# A nanobody against a fungal GPS domain-containing protein

The target was a GPS domain-containing protein from the Marasmiineae, possibly a single domain of it. Its site combined largely hydrophobic strands, a helix and several loops.

Target sequence: MDSQSDIASDELVRSDSPVSSLLPDYNTSEDSRPPHYSRHNRPTIPISYSFTNWGNNFMLLLPPSNAPALEPSYKISVSLGLNPFLPISFITRVEMVLTEDETENVFVGEFEISLNQTRGVLTMIGAPTRLSNVLSNVDASRGHWLWAHANVQLRWDCRTRLEDGSPMCVCYGLDRLSIQLATFVPPPVLASPPLPAAVFTVFPDGHEFFEHILMSMLVVQRKMTMLL

Starting nanobody: QVQLVESGGGLAKPGGSLRLSCVATGTLGLILFMGWYRQAPGKDRELVAEIMIFGETKYADSVKGRFTISRDDAKNAVYLQMSDLKSEDTAVYYCNIRSPSLSGNPFGLDAYWGQGTRVTVSS

Predicted complex (target, then binder):
């Protein structure tokens, strides 16, 4: 079910909602979605997530078997956008997996980035928006990014390289404290298959923003692997 | 099994020309980017030139106006015409292609590399 009313709710986020004094912080337009960790029951240690092998144009992001609470897995799929009137693009779709047979997946978000990077569209929480309104560079390095969407602000710093050439990407909250929310280590850029497994870790404070962290991570990686 | 075979390297004098060729074979999908990188002794590998499936090109500043990249999609080939060669162009040149993976990952493209062809420019 498409829910455009969710966007109007986001504009009221700054009202004095009793959300912090009640049940987990859920937007009412998201009532049908199982909650991820809430502010009140989130893990006190970093949680590392696993990716399944890529196949049939998708992979799954799986919680660890020893996670403190039952968590959903996520399906990440990629396709080519071949509209003859537009540049060739990659379309990445993320869904929350509710059942093993995937008959009841819940849409999380989708983004499209053209091969020549002249087009970018994000669909997450409401109507499609231009990616340039959501993601920007902090500086000229091409590895340092700002994300701002639906009252969530994140900073990705991917400038450090590990010995194998993989970026060490760190996600921070946007404030003077620079609280670490997550880390991501993708395969080395320009590596040939077979590729090493990517590593995604979410810190206690990051769980509140899990889907934003996941979506922004995927967008950043797509842009970085298409830049020279 | 994807294989890239480079040819056309060798010895040149300053001001001379060379033409590098690279042919990709094996089970490949759509080739989105074809290009040339180079690595001089003691230096990092760097992009020299790249050409997209639409024909859009990109060149390192150090080679603009001197080098020309082209591709032949019927042969799965990419070419680098090098003119006005300089001693600074001495390096091993590597062919690179990038494509959507049939078994890859959502974080990027599958990349494939040639074995390299040596270019030496000496007076």
């Amino acid at each position: 079910m498409d829910s455009q009313s969710d966007i109007a709710s986001d504009e009221l986020v700054r009202s004095d909602s009793p959300v912090s004094s009640l049940l987990p912080d859920y937007n009412t337009s998201e009532d049908s979605r199982p909650p991820h960790y809430s502010r009140h029951n989130r893990p006190t240690i970093p949680i590392s997530y696993s990716f399944t092998n890529w196949g049939n144009n998708f992979m799954l992001l799986l919680p660890p078997s020893n996670a403190p609470a039952l968590e959903p897995s996520y399906k990440i799929s990629v396709s080519l956008g071949l509209n003859p009137f537009l540049p060739i693009s990659f379309i990445t779709r993320v869904e929350m997996v509710l059942t093993e047979d995937e008959t009841e997946n819940v849409f999380v978000g989708e983004f499209e980035i053209s091969l020549n990077q002249t087009r970018g569209v994000l669909t997450m929480i409401g109507a499609p928006t231009r990616l340039s309104n959501v993601l920007s560079n902090v500086d000229a390095s091409r590895g340092h990014w700002l994300w701002a969407h639906a009252n969530v602000q994140l900073r990705w710093d991917c400038r450090t390289r590990l010995e194998d050439g993989s970026p060490m990407c760190v996600c921070y909250g946007l404030d003077r404290l620079s609280i670490q929310l997550a880390t991501f280590v993708p395969p080395p850029v320009l590596a040939s298959p077979p590729l090493p497994a990517a590593v995604f870790t979410v810190f206690p404070d990051g769980h509140e923003f899990f889907e934003h962290i996941l979506m922004s991570m995927l967008v950043v990686q797509r842009k970085m692997t298409m830049l020279l | 099994q994807v294989q890239l075979v480079e040819s056309g390297g060798g010895l040149a004098k300053p001001g001379g020309s060379l033409r590098l060729s690279c042919v990709a074979t094996g089970t490949l999908g759509l080739i989105l980017f074809m290009g040339w990188y180079r690595q001089a002794p003691g230096k990092d590998r760097e992009l020299v030139a790249e050409i997209m499936i639409f024909g859009e090109t990109k060149y390192a500043d150090s080679v603009k106006g001197r080098f020309t990249i082209s591709r032949d999609d019927a042969k799965n080939a990419v070419y680098l015409q090098m003119s006005d060669l300089k001693s600074e162009d001495t390096a091993v040149y590597y062919c690179n292609i990038r494509s959507p993976s049939l078994s890859g990952n959502p974080f990027g493209l599958d990349a494939y590399w040639g074995q390299g062809t040596r270019v030496t420019v000496s007076s």

All structures and binding outcomes were predicted in silico from a model's assessment of the interface, and none was measured. Numbering is sequential along each chain, and residues belong to the nanobody unless assigned to the target.

At the start, CDR3 made most of the contacts, while CDR1 and CDR2 lay around target Ile88, Phe90 and Leu115. A script made each candidate by mutating the incumbent, the best design so far.

## CDR3 and the surrounding target loops

The pair p.Phe33Leu/p.Asp110Gln was predicted to be harmful. Leu33 lost the ring's contact with target Leu115, and Gln110 lay against target Leu195 instead of Pro193. Tyr37 and Arg98 also left target Leu190, so reduced packing may have outweighed new backbone hydrogen bonds.

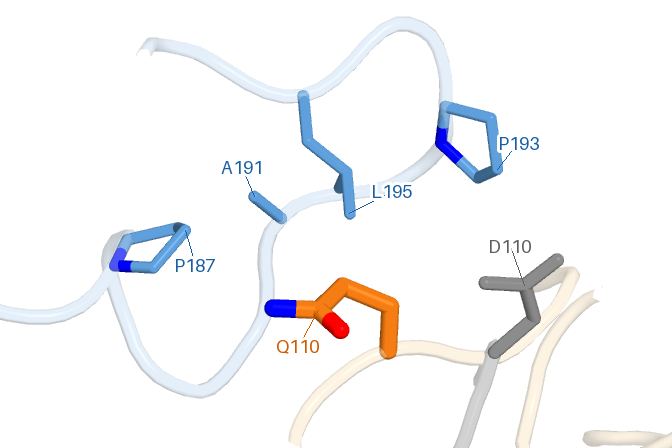
The p.Asp110Gln mutation, old side chain gray and new orange, with target Pro193 and Leu195 in blue. Only one of the repeated predictions is pictured each time, with dashes for its possible hydrogen bonds; the text follows the consensus of the predictions, so the two can differ.

Candidate p.Ser103Tyr/p.Asp110Trp gave a predicted loss. Tyr103 reached target Asn57 and Leu80, and Trp110 stayed on target Pro193. The added bulk may have displaced the loop, since Arg98 and Gly104 lost their hydrogen bonds to target Thr225 and Trp54.

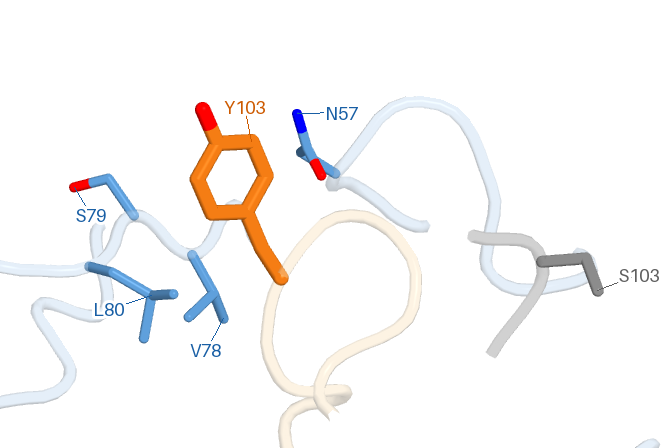
The p.Ser103Tyr mutation near target Asn57 and Leu80, with the old binder laid onto the new pose.

With p.Glu56Arg/p.Arg98Glu came a large predicted loss. Glu56 had only grazed target Asn116, whereas Arg98 had touched target Leu190 and bonded to the Thr225 backbone. Glutamate cannot replace arginine as a hydrogen-bond donor, but no reliable complex emerged to show the cause.

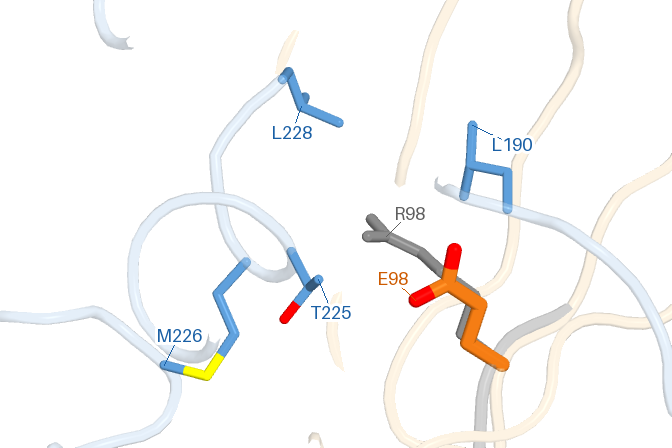
The p.Arg98Glu mutation laid onto the earlier pose, near target Leu190 and Thr225.

The mutations p.Phe33Glu/p.Leu102Pro were predicted to be very harmful, and the nanobody could not be placed with confidence. Phe33 had covered target Leu115, and Leu102 had brushed target Trp54. A charge beside leucine or a proline constraining CDR3 could have been responsible.

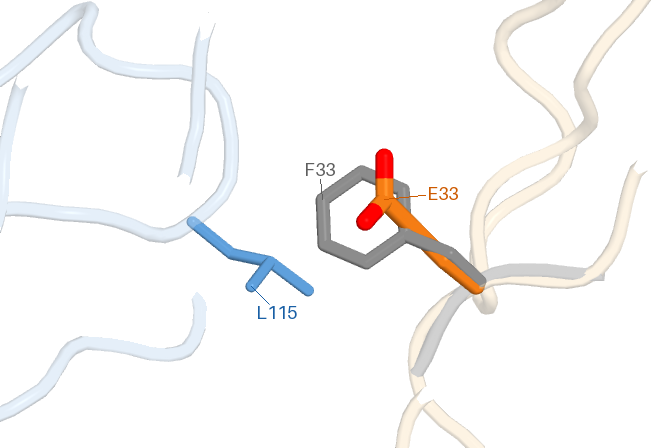
The p.Phe33Glu mutation laid onto the earlier pose, beside target Leu115.

## CDR2 and the target's strands

Candidate p.Phe54Trp/p.Gly108Asp was predicted to be harmful. The nanobody sat differently: its residue 54 moved from target Ile88 to Leu227, and Asp108 met target Leu195, losing glycine's backbone bond to target Arg222. Either larger side chain may have fitted the original arrangement poorly.

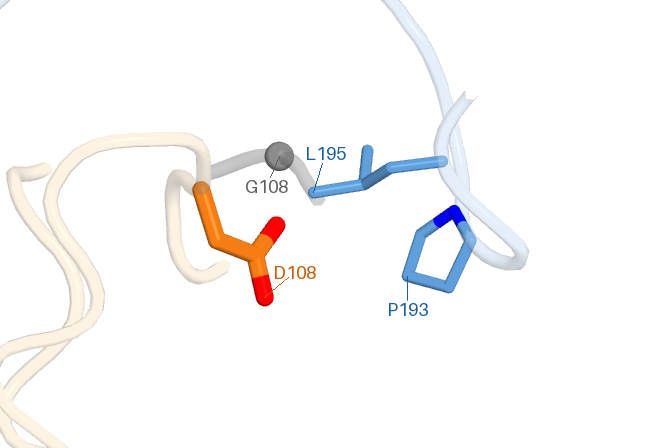
The p.Gly108Asp mutation near target Pro193 and Leu195, with the old binder laid onto the new pose.

The pair p.Met52Thr/p.Pro100Glu was predicted to be harmless, but was not retained. Thr52 exchanged target Leu115 and Asn116 for Leu228, while Glu100 kept target Leu80 but lost Phe90. Lys58 no longer lay near target Arg142, and relief of that repulsion may have offset lost packing.

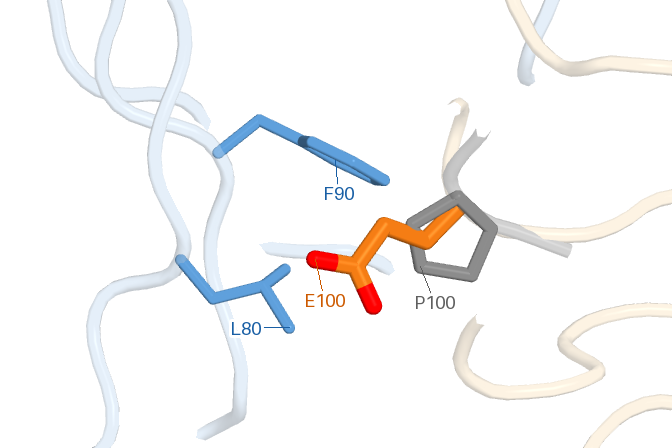
The p.Pro100Glu mutation beside target Leu80 and Phe90.

A predicted gain followed p.Glu56Asp/p.Pro100Phe, which became the incumbent. Phe100 kept proline's contacts with target Leu80 and Phe90 and added Val78 and Ser79. Asp56 made no lasting contact, so broader coverage of the hydrophobic strands by the ring was the likelier explanation, although neither mutation was tested alone.

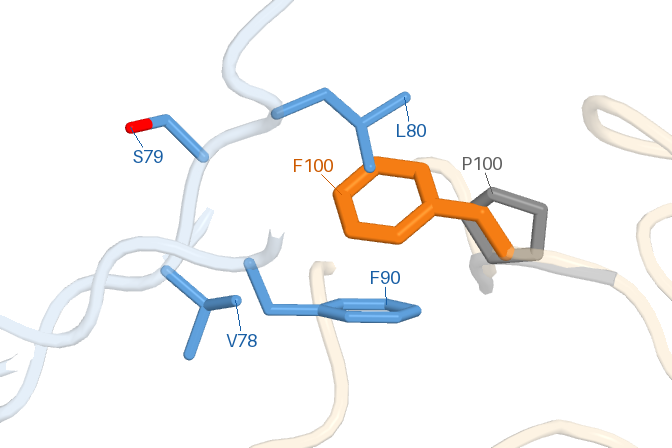
The p.Pro100Phe mutation with target Val78, Ser79, Leu80 and Phe90.

## The helix and the proline-rich loop

Candidate p.Arg98Glu/p.Asp110Tyr brought a large predicted loss. Glu98 lost the bond to target Thr225, and Tyr110 left target Pro193 for Pro187, Ala191 and Leu195. The nanobody shifted, separating Leu32 from target Leu115 and Ser103 from target Trp54, and the new aromatic packing apparently could not compensate.

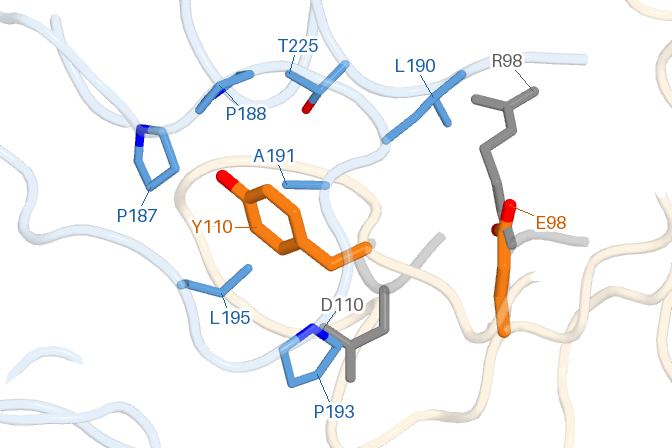
The p.Arg98Glu/p.Asp110Tyr mutations among target Pro187, Leu190, Pro193, Leu195 and Thr225.

The combination p.Arg98Leu/p.Gly104Tyr was predicted to be harmful. Leu98 rested on target Leu190 and Tyr104 on target Pro193, but their predecessors' hydrogen bonds to target Thr225 and Trp54 disappeared. Replacing glycine may also have restricted the loop's shape.

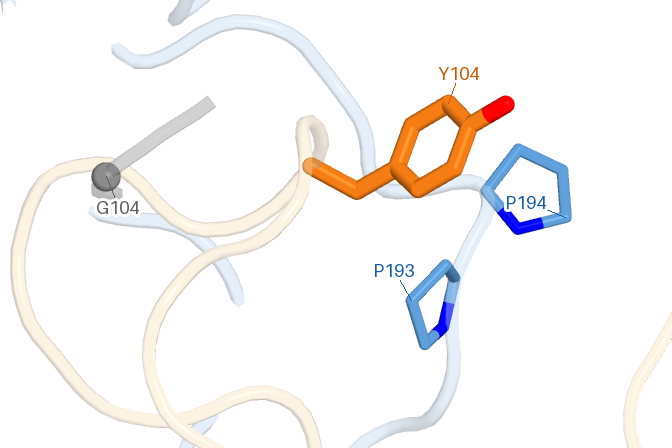
The p.Gly104Tyr mutation near target Pro193 and Pro194, with the old binder laid onto the new pose.

## Around target Ile88, Phe90 and Leu115

Candidate p.Phe54Glu/p.Ser103Glu was predicted to be helpful and became the incumbent. Glu54 still lay against target Ile88 and now bonded to its backbone, as a phenyl ring could not. Glu103 largely withdrew from target Trp54, but Ser101 gained a backbone bond there and Leu102 reached target Asn57. Either region could have supplied the gain.

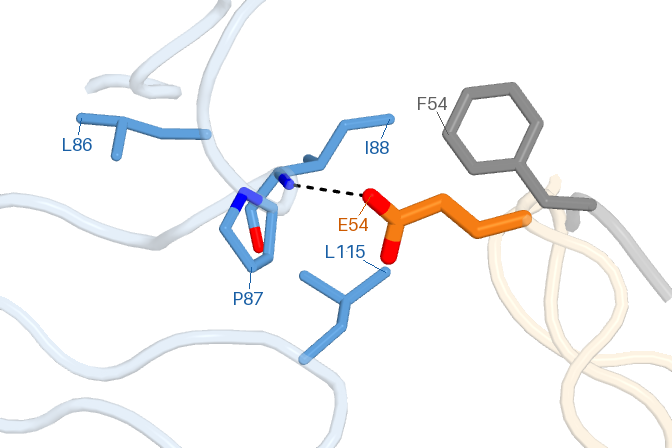
The p.Phe54Glu mutation with target Pro87, Ile88 and Leu115.

For p.Glu54Leu/p.Phe100Thr, the result was a predicted loss. Leu54 touched target Ile88 without the hydrogen bond, and the short Thr100 kept target Phe90 but lost Val78 and Leu80. Both changes plausibly contributed.

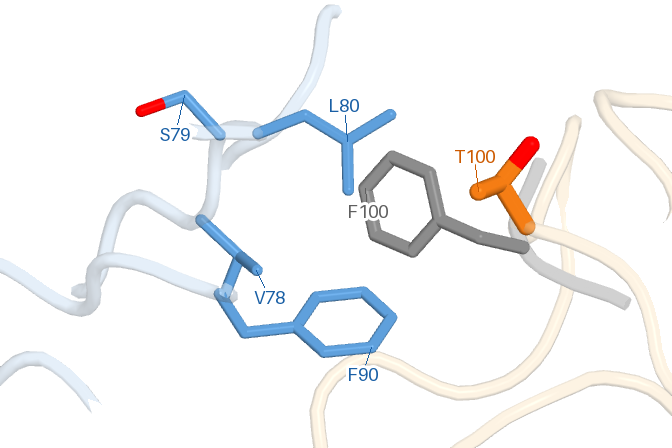
The p.Phe100Thr mutation with target Val78, Leu80 and Phe90.

The pair p.Phe100Leu/p.Ala111Leu was predicted to be harmful. Leu100 fell short of target Val78, suggesting that reach mattered as well as hydrophobicity. Leu111 added contact with target Leu228 but lost alanine's backbone pairing with target Ala191.

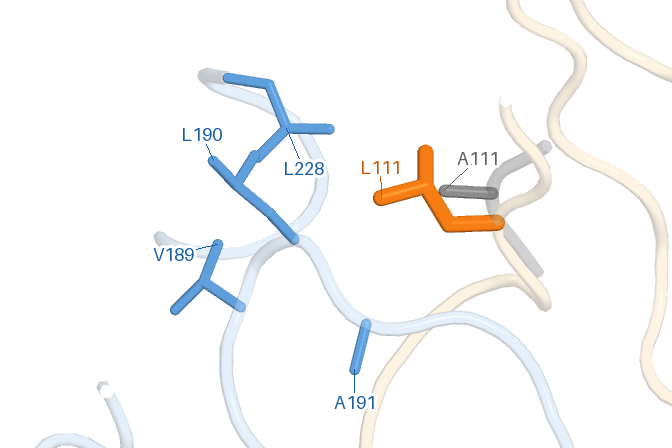
The p.Ala111Leu mutation near target Leu190, Ala191 and Leu228.

Candidate p.Leu32Met/p.Gly108Asn was predicted to be harmless, and the incumbent stayed. Met32, similarly hydrophobic, preserved the contacts with target Phe90 and Leu115. Asn108 traded a backbone bond to target Arg222 for contact with Thr225, apparently an even exchange.

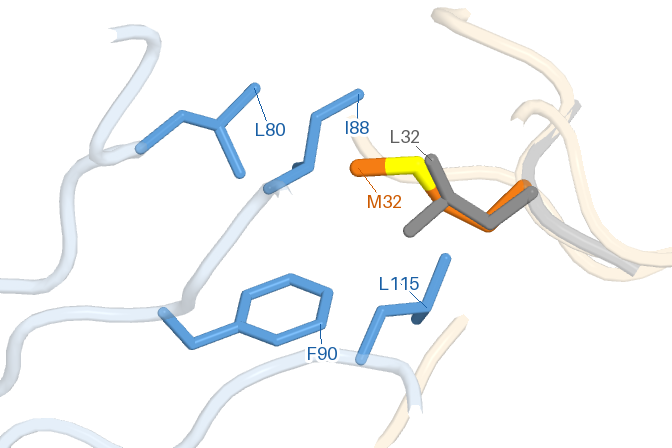
The p.Leu32Met mutation beside target Phe90 and Leu115.

The mutations p.Met52Ser/p.Lys58Asn yielded a predicted gain and were carried forward. Ser52 gave up most of methionine's contact with target Leu115 and Asn116, while Glu54 settled against that leucine. Neutral Asn58 scarcely met the target but removed a positive charge near target Arg142. Reduced repulsion, extra room or both may have helped.

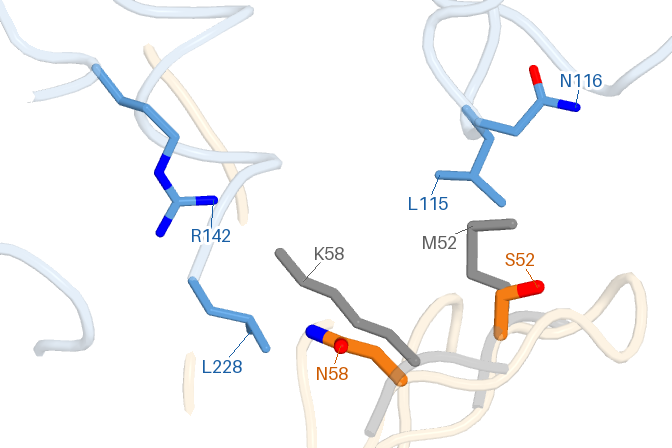
The p.Met52Ser/p.Lys58Asn mutations with target Leu115, Asn116, Arg142 and Leu228.

## CDR3 from base to tip

Candidate p.Arg98Glu/p.Gly108Glu was predicted to be very harmful. Arg98 had bonded to target Thr225 and Gly108 to target Arg222. With no dependable complex, the new contacts were unknown, but glutamate at 98 had now accompanied a large loss with three different partners.

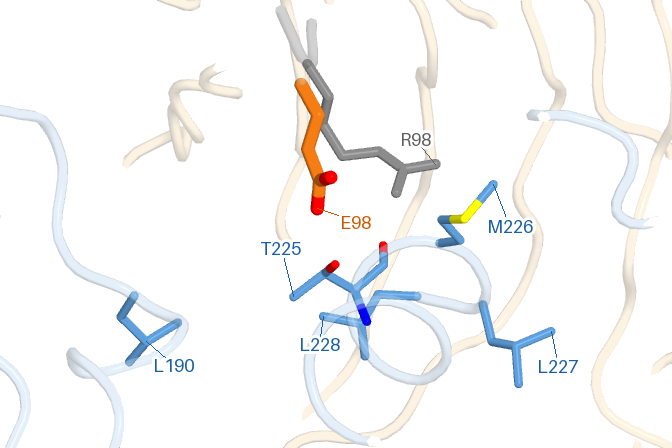
The p.Arg98Glu mutation near target Leu190, Thr225 and Leu228.

The pair p.Arg98Gln/p.Leu102Val was predicted to be harmless and was not adopted. Gln98 kept target Leu190 but lost Leu228 and the Thr225 bond, suggesting that neither this bond nor a positive charge was essential. Val102 preserved backbone bonds to target Trp54 and Asn56, though not to Asn57.

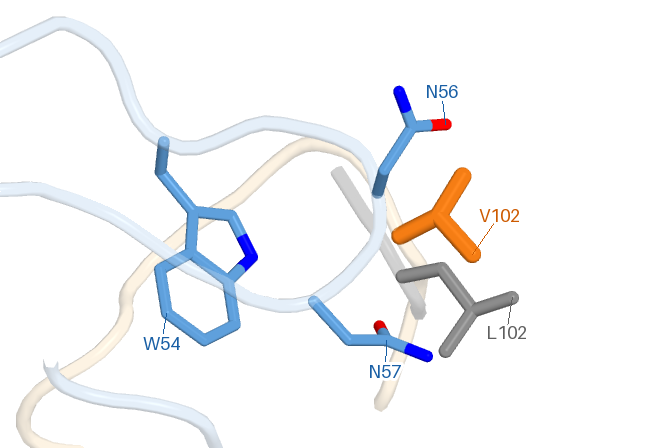
The p.Leu102Val mutation with target Trp54, Asn56 and Asn57.

Candidate p.Phe33Gly/p.Phe107Tyr left predicted binding about the same, and the incumbent remained. Gly33 lost target Leu115, while Tyr107 kept the ring's hydrophobic neighbours except target Phe51. New contacts elsewhere with target Leu227 and Leu228 may have compensated.

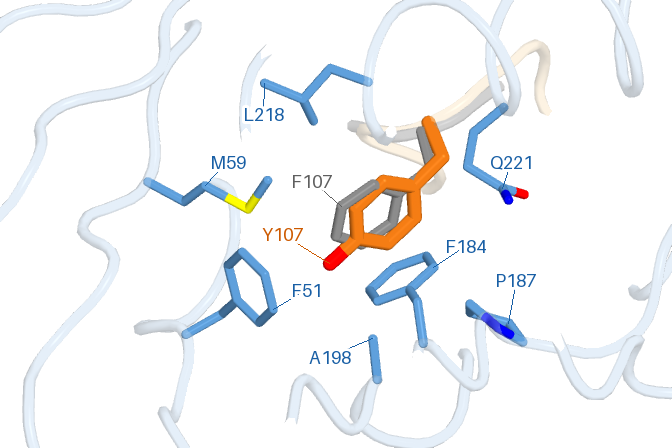
The p.Phe107Tyr mutation among target Phe51, Met59, Phe184 and Leu218.

## The interface as a whole

The best design carried p.Met52Ser/p.Phe54Glu/p.Glu56Asp/p.Lys58Asn/p.Pro100Phe/p.Ser103Glu. It represented a large predicted gain over the start, with a confidently modelled interface.

Final nanobody: QVQLVESGGGLAKPGGSLRLSCVATGTLGLILFMGWYRQAPGKDRELVAEISIEGDTNYADSVKGRFTISRDDAKNAVYLQMSDLKSEDTAVYYCNIRSFSLEGNPFGLDAYWGQGTRVTVSS

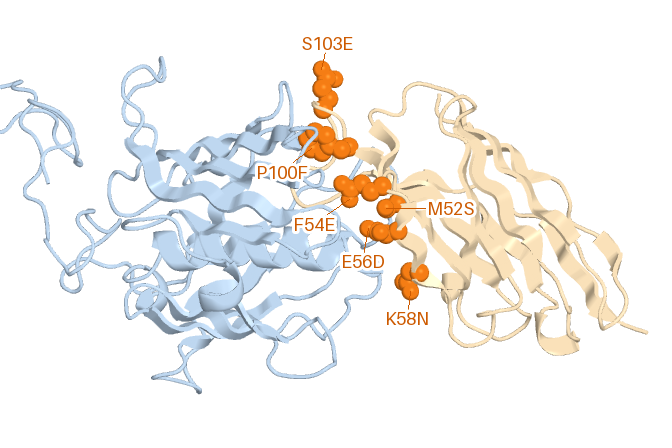
The final complex, target pale blue and nanobody pale orange, with side chains differing from the start as orange spheres.

The predictions favored aromatic side chains at two CDR3 positions. Phenylalanine at 100 spanned target Val78, Leu80 and Phe90, and phenylalanine or tyrosine at 107 sat among target Met59, Phe184 and Leu218. Around them, the backbone at 102, 104 and 111 bonded to target loops, Tyr37 and Trp113 covered target Leu190, and leucine or methionine served at 32. In CDR2, they favored glutamate at 54 bonding to the target Ile88 backbone, and a small residue at 52 together with a neutral one at 58.

The clearest thing to avoid was glutamate at 98, where arginine or glutamine was acceptable. Smaller replacements for Phe100, bulky residues at 104 or 111, and replacements for Asp110 also accompanied predicted losses, although paired mutations left their individual effects uncertain.